# A nanobody against the sheet and helices of MutT

A phenylalanine on a loop of the target, MutT from Actinomycetota, sits among three aromatic side chains of the starting nanobody. Nearby, the target's strands present both hydrophobic and charged residues, with helices on either side. Every structure and binding outcome here is a computational prediction, and none has been measured.

Target sequence: MSEQIVLAAGGIIRNNSNEFLVIHRSKYDDWSFPKGKLDHGEELEECALREVHEETGFYCELRDFLGTVAYVDRKGREKKVYYWQMKILDGYFQENSEVDAIDWLHKAQALEILSYSHDRELLTQISST

Starting binder: QVQLQESGGGLVQAGGSLRLSCVASGRTLPNSDDVWFRQAPGKERKFVAAIDARGTVPAESVKGRFTISRDNAKNTVHLQMNSLKPEDTAVYYCHSFPLSSGEGYWGKGTQVTVSS

Numbering runs sequentially along each chain, without an antibody scheme. Each step mutates the working design, the best binder so far.

## CDR2 at the target's strands

Step 1 is p.Arg54Pro, which removes the binder's salt bridge to target Glu78. The predicted verdict is that binding worsens. No reliable pose emerges, so new contacts cannot be read. Proline restricts the backbone and lacks an amide hydrogen, which may disturb CDR2.

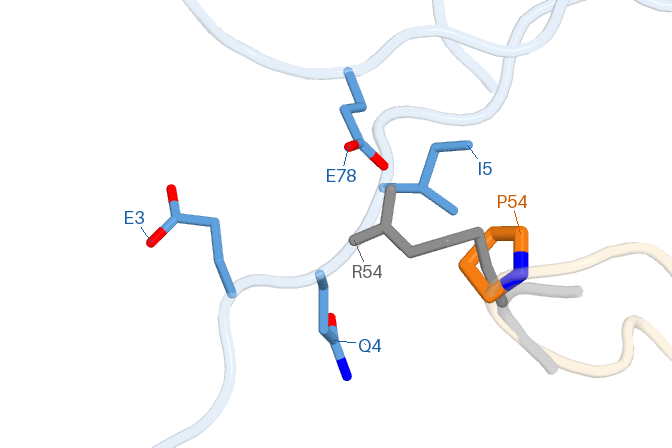
The p.Arg54Pro site near target Glu3, Gln4, Ile5 and Glu78, with the old side chain gray, the new one orange and target residues blue. These views use one predicted model apiece and draw its polar contacts as dashes; the description keeps to bonds found in a majority of the models.

Step 2, p.Arg54Gly, gives up the same bridge. Against the working design, it likely loses on binding. Again the pose is uncertain. Glycine loosens a backbone where proline stiffens it, so loop shape may matter here apart from charge.

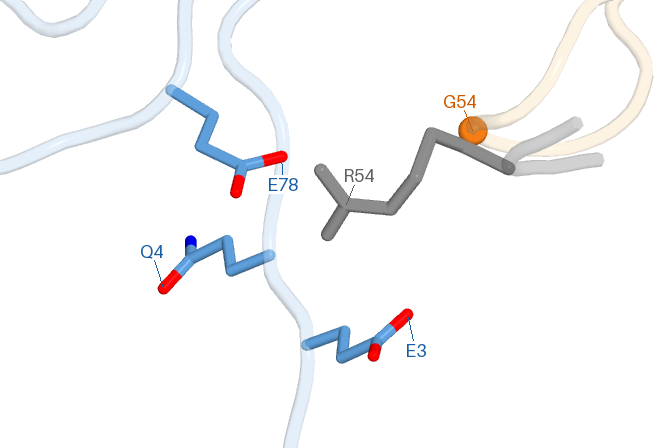
The p.Arg54Gly variant laid onto the earlier pose, near target Glu3, Gln4 and Glu78.

Step 3, p.Val57Leu, lengthens a side chain that rests on target Leu7. It produces much tighter predicted binding and enters the working design. Leu57 keeps Leu7 and also reaches target Leu44 and Tyr82, while binder Phe47 loses its contact with Tyr82. The extra carbon probably lets one side chain fill this hydrophobic patch more completely.

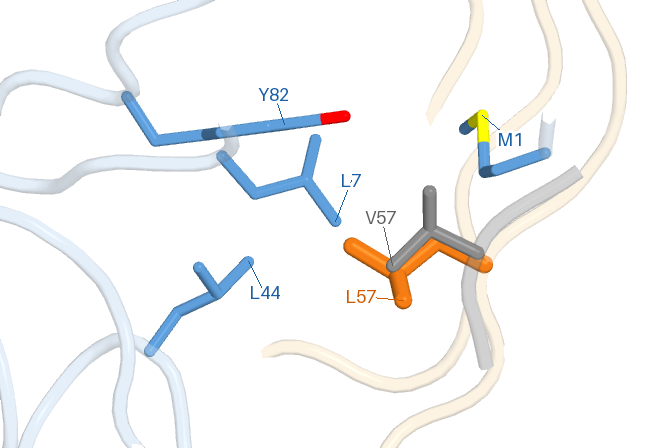
The p.Val57Leu site with target Met1, Leu7, Leu44 and Tyr82.

## CDR1 and CDR2 along the sheet

Step 4, p.Asp33Ser, replaces a CDR1 residue that hydrogen-bonds to target Thr68 and forms a salt bridge with Lys80. It likely makes the nanobody a much looser binder. The complex cannot be placed with confidence. Serine is shorter and neutral, and presumably cannot stand in for a carboxylate serving two partners.

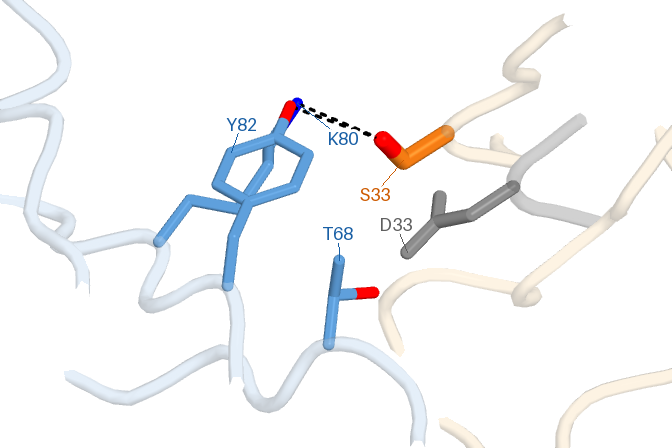
The p.Asp33Ser site with target Thr68, Lys80 and Tyr82.

Step 5, p.Pro58Tyr, changes a CDR2 residue with no consistent target contact. The predicted verdict is a large loss of binding, with no dependable pose. Contacts do not explain this, though the proline may hold the backbone that positions neighbouring Leu57.

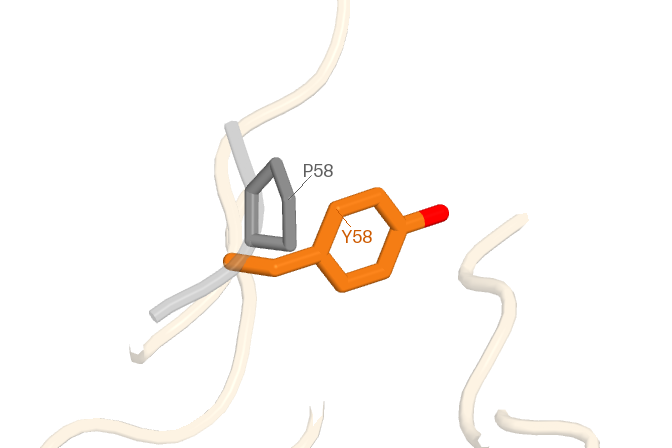
The p.Pro58Tyr site, with no target residue close enough to draw.

Step 6, p.Arg54His, returns to the binder's salt bridge with target Glu78. Against the working design, it likely loses on binding. His54 lies against Glu78 and hydrogen-bonds to it. A mostly neutral ring may be a poorer partner in this particular design, although the contacts alone do not establish the cause.

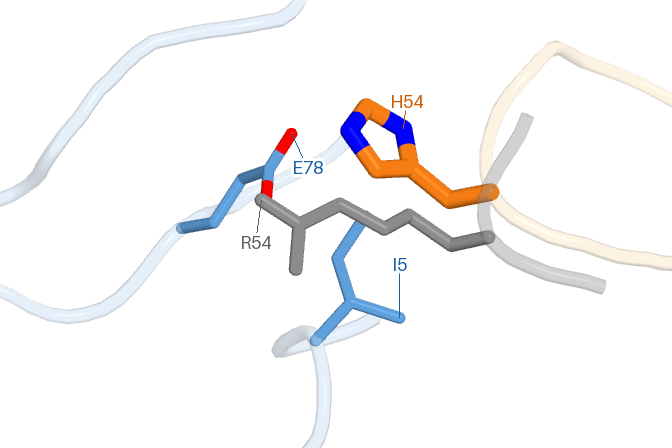
The p.Arg54His site with target Ile5 and Glu78.

Step 7, p.Gly55Ser, adds a side chain where the binder only grazes target Met1. It produces about equivalent predicted binding and is not kept. Ser55 brushes target Ile5 instead, probably too lightly to matter.

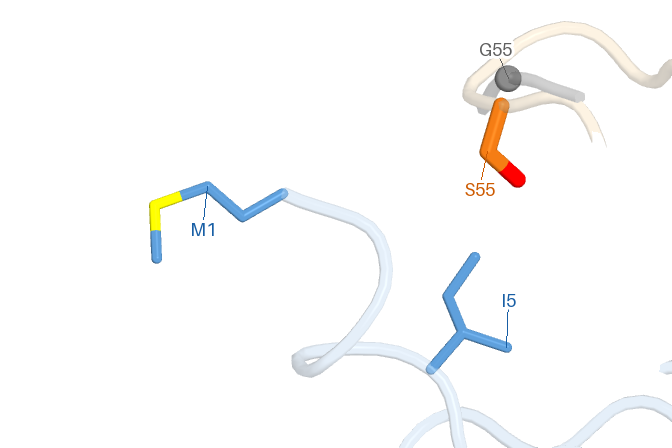
The p.Gly55Ser site with target Met1 and Ile5.

## CDR3 at the C-terminal helix

Step 8, p.Gly102Phe, alters a residue whose backbone hydrogen-bonds to target Gln125. It likely makes the nanobody a tighter binder, and it is carried forward. The hydrogen bond goes, but Phe102 lies against target Glu121 and Leu122, and binder Phe97 gains contact with target Leu66. The ring plausibly covers helix surface that glycine leaves open, including the nonpolar stem of the glutamate.

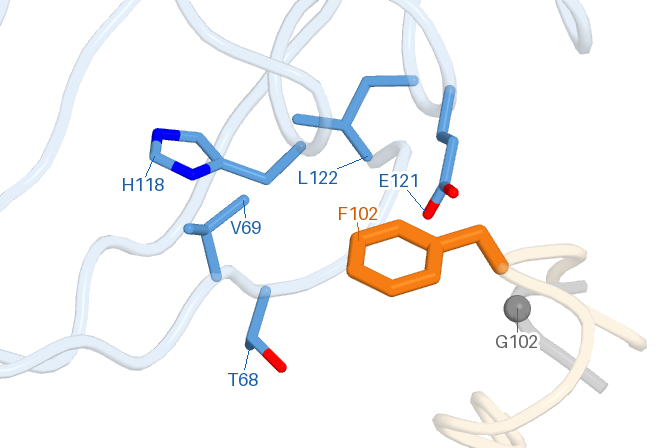
The p.Gly102Phe site with target Thr68, Val69, His118, Glu121 and Leu122.

## CDR2 near the target's N-terminus

Step 9 is p.Arg54Tyr. In the current model, the binder's arginine forms salt bridges with target Glu3 and Glu78 and leans on Ile5. The predicted verdict is that binding holds steady, and arginine stays. Tyr54 rests on Ile5 and Glu78 with neither bridge, suggesting that the charge is dispensable in this design.

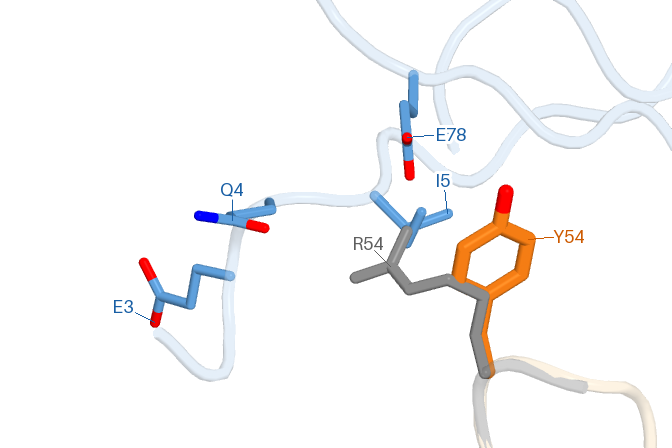
The p.Arg54Tyr site with target Glu3, Gln4, Ile5 and Glu78.

Step 10, p.Leu57Glu, puts a charge where the binder contacts target Leu7, Leu44 and Tyr82. Against the working design, it likely loses heavily on binding. No trustworthy pose results. Burying a carboxylate strips away its water, and this patch offers no positive charge in return, which would explain why both valine and leucine suit it better.

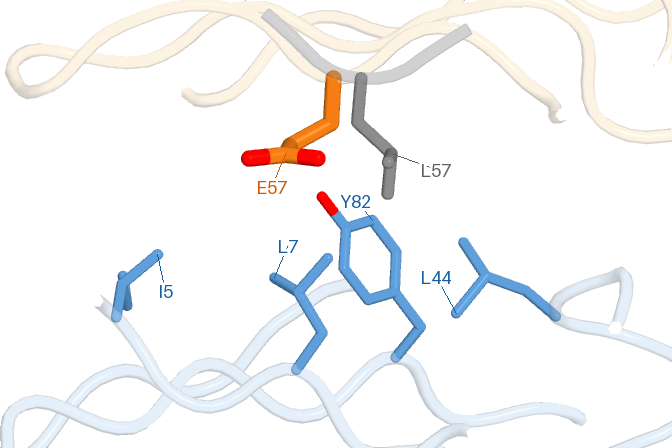
The p.Leu57Glu site with target Ile5, Leu7, Leu44 and Tyr82.

## The margins of the helix and the phenylalanine loop

Step 11, p.Glu103Gly, removes a CDR3 side chain that only skims target Gln125. It produces much looser predicted binding. Gly103 still skims Gln125, but its neighbours shift: binder Phe97 trades target Leu66 for Gln125, and binder Phe102 loses Glu121. Binder Glu44 also moves away from the like-charged target Glu61, evidently without making up the loss. A more flexible CDR3 may seat its two rings less well.

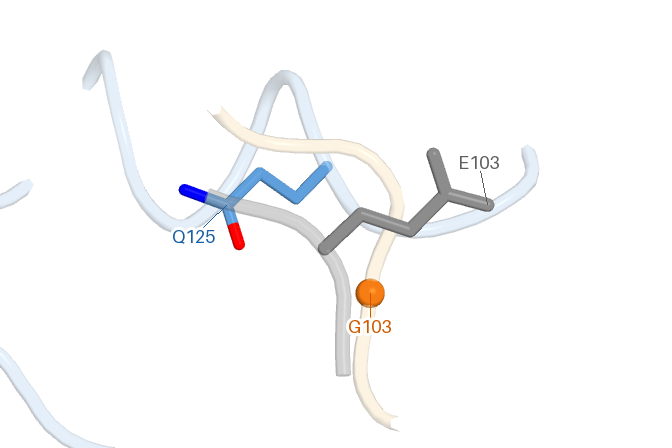
The p.Glu103Gly site with target Gln125.

Step 12, p.Val35Ala, trims a CDR1 residue in faint contact with target Phe65. It likely makes the nanobody a tighter binder and joins the working design. Ala35 has no consistent target contact, so no new interaction explains the gain. A smaller residue might let the surrounding side chains settle around Phe65.

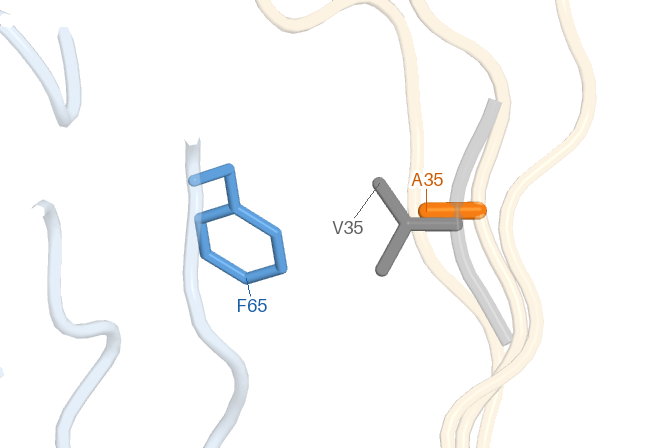
The p.Val35Ala site with target Phe65.

## CDR2 and its acidic neighbours

Step 13 applies p.Arg54His to a design that now carries Phe102 and Ala35, again replacing the salt bridge to target Glu78. The predicted verdict is steady binding, and the mutation is not adopted. His54 now rests on target Ile5, while binder Phe102 loses contact with Leu122. The contrast with step 6 suggests that position 54 matters less once other parts of the interface improve.

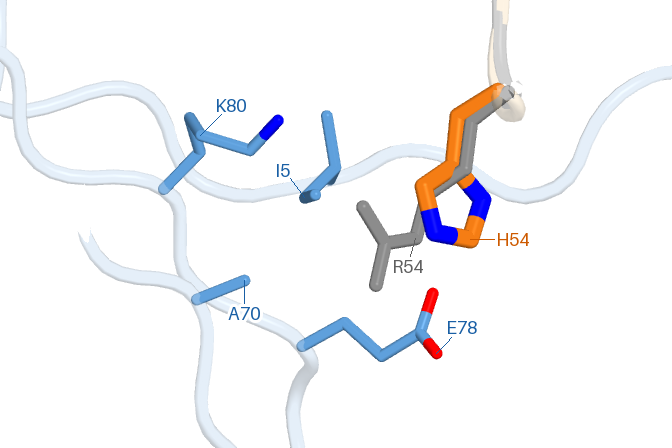
The p.Arg54His site with target Ile5, Ala70, Glu78 and Lys80.

Step 14, p.Ala59His, enlarges a binder residue that lightly touches target Glu43. Against the working design, it likely loses by a wide margin on binding. The pose becomes uncertain. The ring may crowd the stretch where binder Glu60 and Ser61 make backbone hydrogen bonds with Glu43.

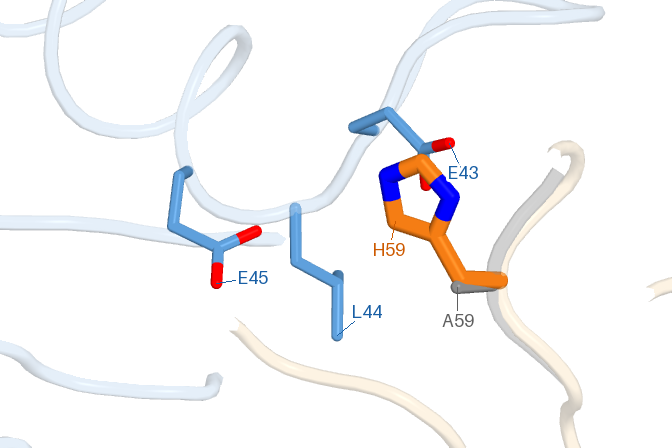
The p.Ala59His variant laid onto the earlier pose, near target Glu43, Leu44 and Glu45.

Step 15, p.Arg54Ala, cuts the binder's partner for target Glu78 down to a methyl group. It produces roughly equivalent predicted binding, so arginine remains. Ala54 merely brushes target Ile5, which again implies that the bridge is optional by now. Proline and glycine were tried only in the starting design, so their losses could reflect either backbone effects or that design's greater reliance on the bridge.

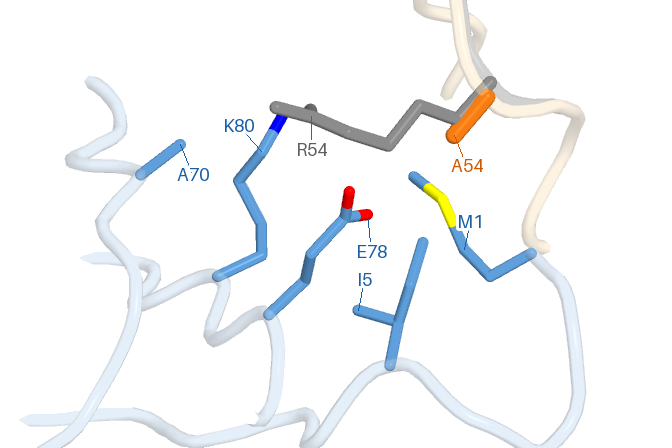
The p.Arg54Ala site with target Met1, Ile5, Ala70, Glu78 and Lys80.

## CDR3 between strand and helix

Step 16, p.Phe97Gln, replaces a binder ring lying across target Leu66, Gly67, Thr68 and Leu122. It likely leaves binding neither tighter nor looser, and phenylalanine is retained. Gln97 hydrogen-bonds to the backbone of Thr68, and binder Glu44 no longer sits close to target Glu61. The new bond, perhaps with less charge repulsion, may offset the lost packing.

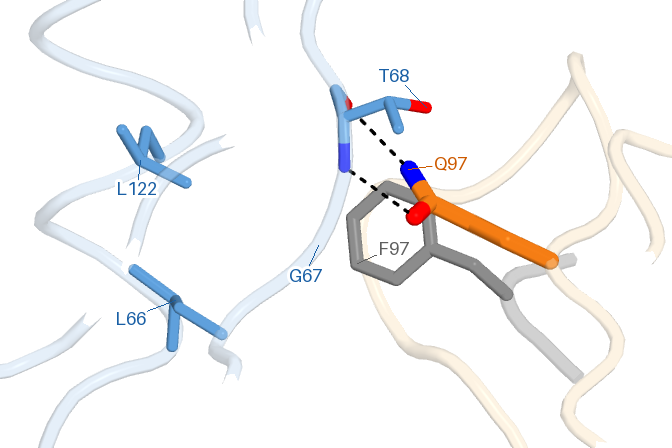
The p.Phe97Gln site with target Leu66, Gly67, Thr68 and Leu122.

## What the target wants

The best design combines p.Val35Ala, p.Val57Leu and p.Gly102Phe. It is predicted to bind far better than the starting nanobody, and its interface is modelled with confidence.

Final binder: QVQLQESGGGLVQAGGSLRLSCVASGRTLPNSDDAWFRQAPGKERKFVAAIDARGTLPAESVKGRFTISRDNAKNTVHLQMNSLKPEDTAVYYCHSFPLSSFEGYWGKGTQVTVSS

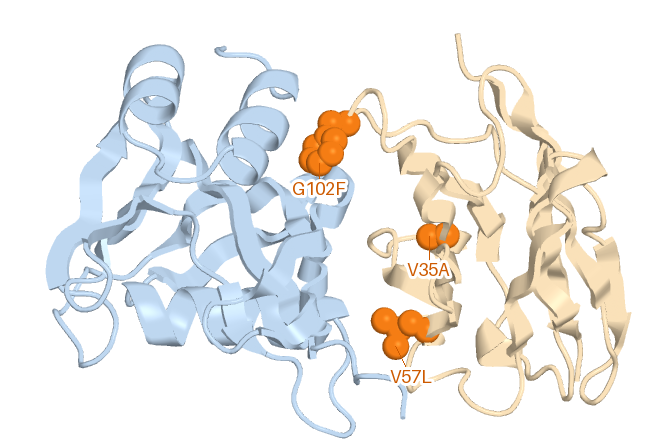
The whole final complex, with the target pale blue, the binder pale orange and the side chains that differ from the start as orange spheres.

The predictions favor hydrophobic coverage of two patches: leucine at binder position 57 for target Leu7, Leu44 and Tyr82, and phenylalanine at 102 for target Glu121 and Leu122. Binder Phe37, His95 and Trp106 surround target Phe65, though they were never varied, and the small alanine is preferred to valine at nearby position 35.

Among polar contacts, the predictions favor keeping binder Asp33 opposite target Thr68 and Lys80. Binder Asp52 also pairs with Lys80, and binder Phe47, Glu60 and Ser61 make backbone hydrogen bonds at target Glu43 and Glu45, although these too are untested. There is more freedom at binder position 54, where later designs accept tyrosine, histidine or alanine. Position 55 tolerates serine, and position 97 accepts either a ring that packs or an amide that hydrogen-bonds.

The predictions disfavor glutamate at binder position 57, serine at 33, and proline or glycine at 54. They also disfavor bulky rings in place of Pro58 or Ala59, and glycine in place of Glu103. Those three residues touch the target little or not at all, but probably help position the ones that do.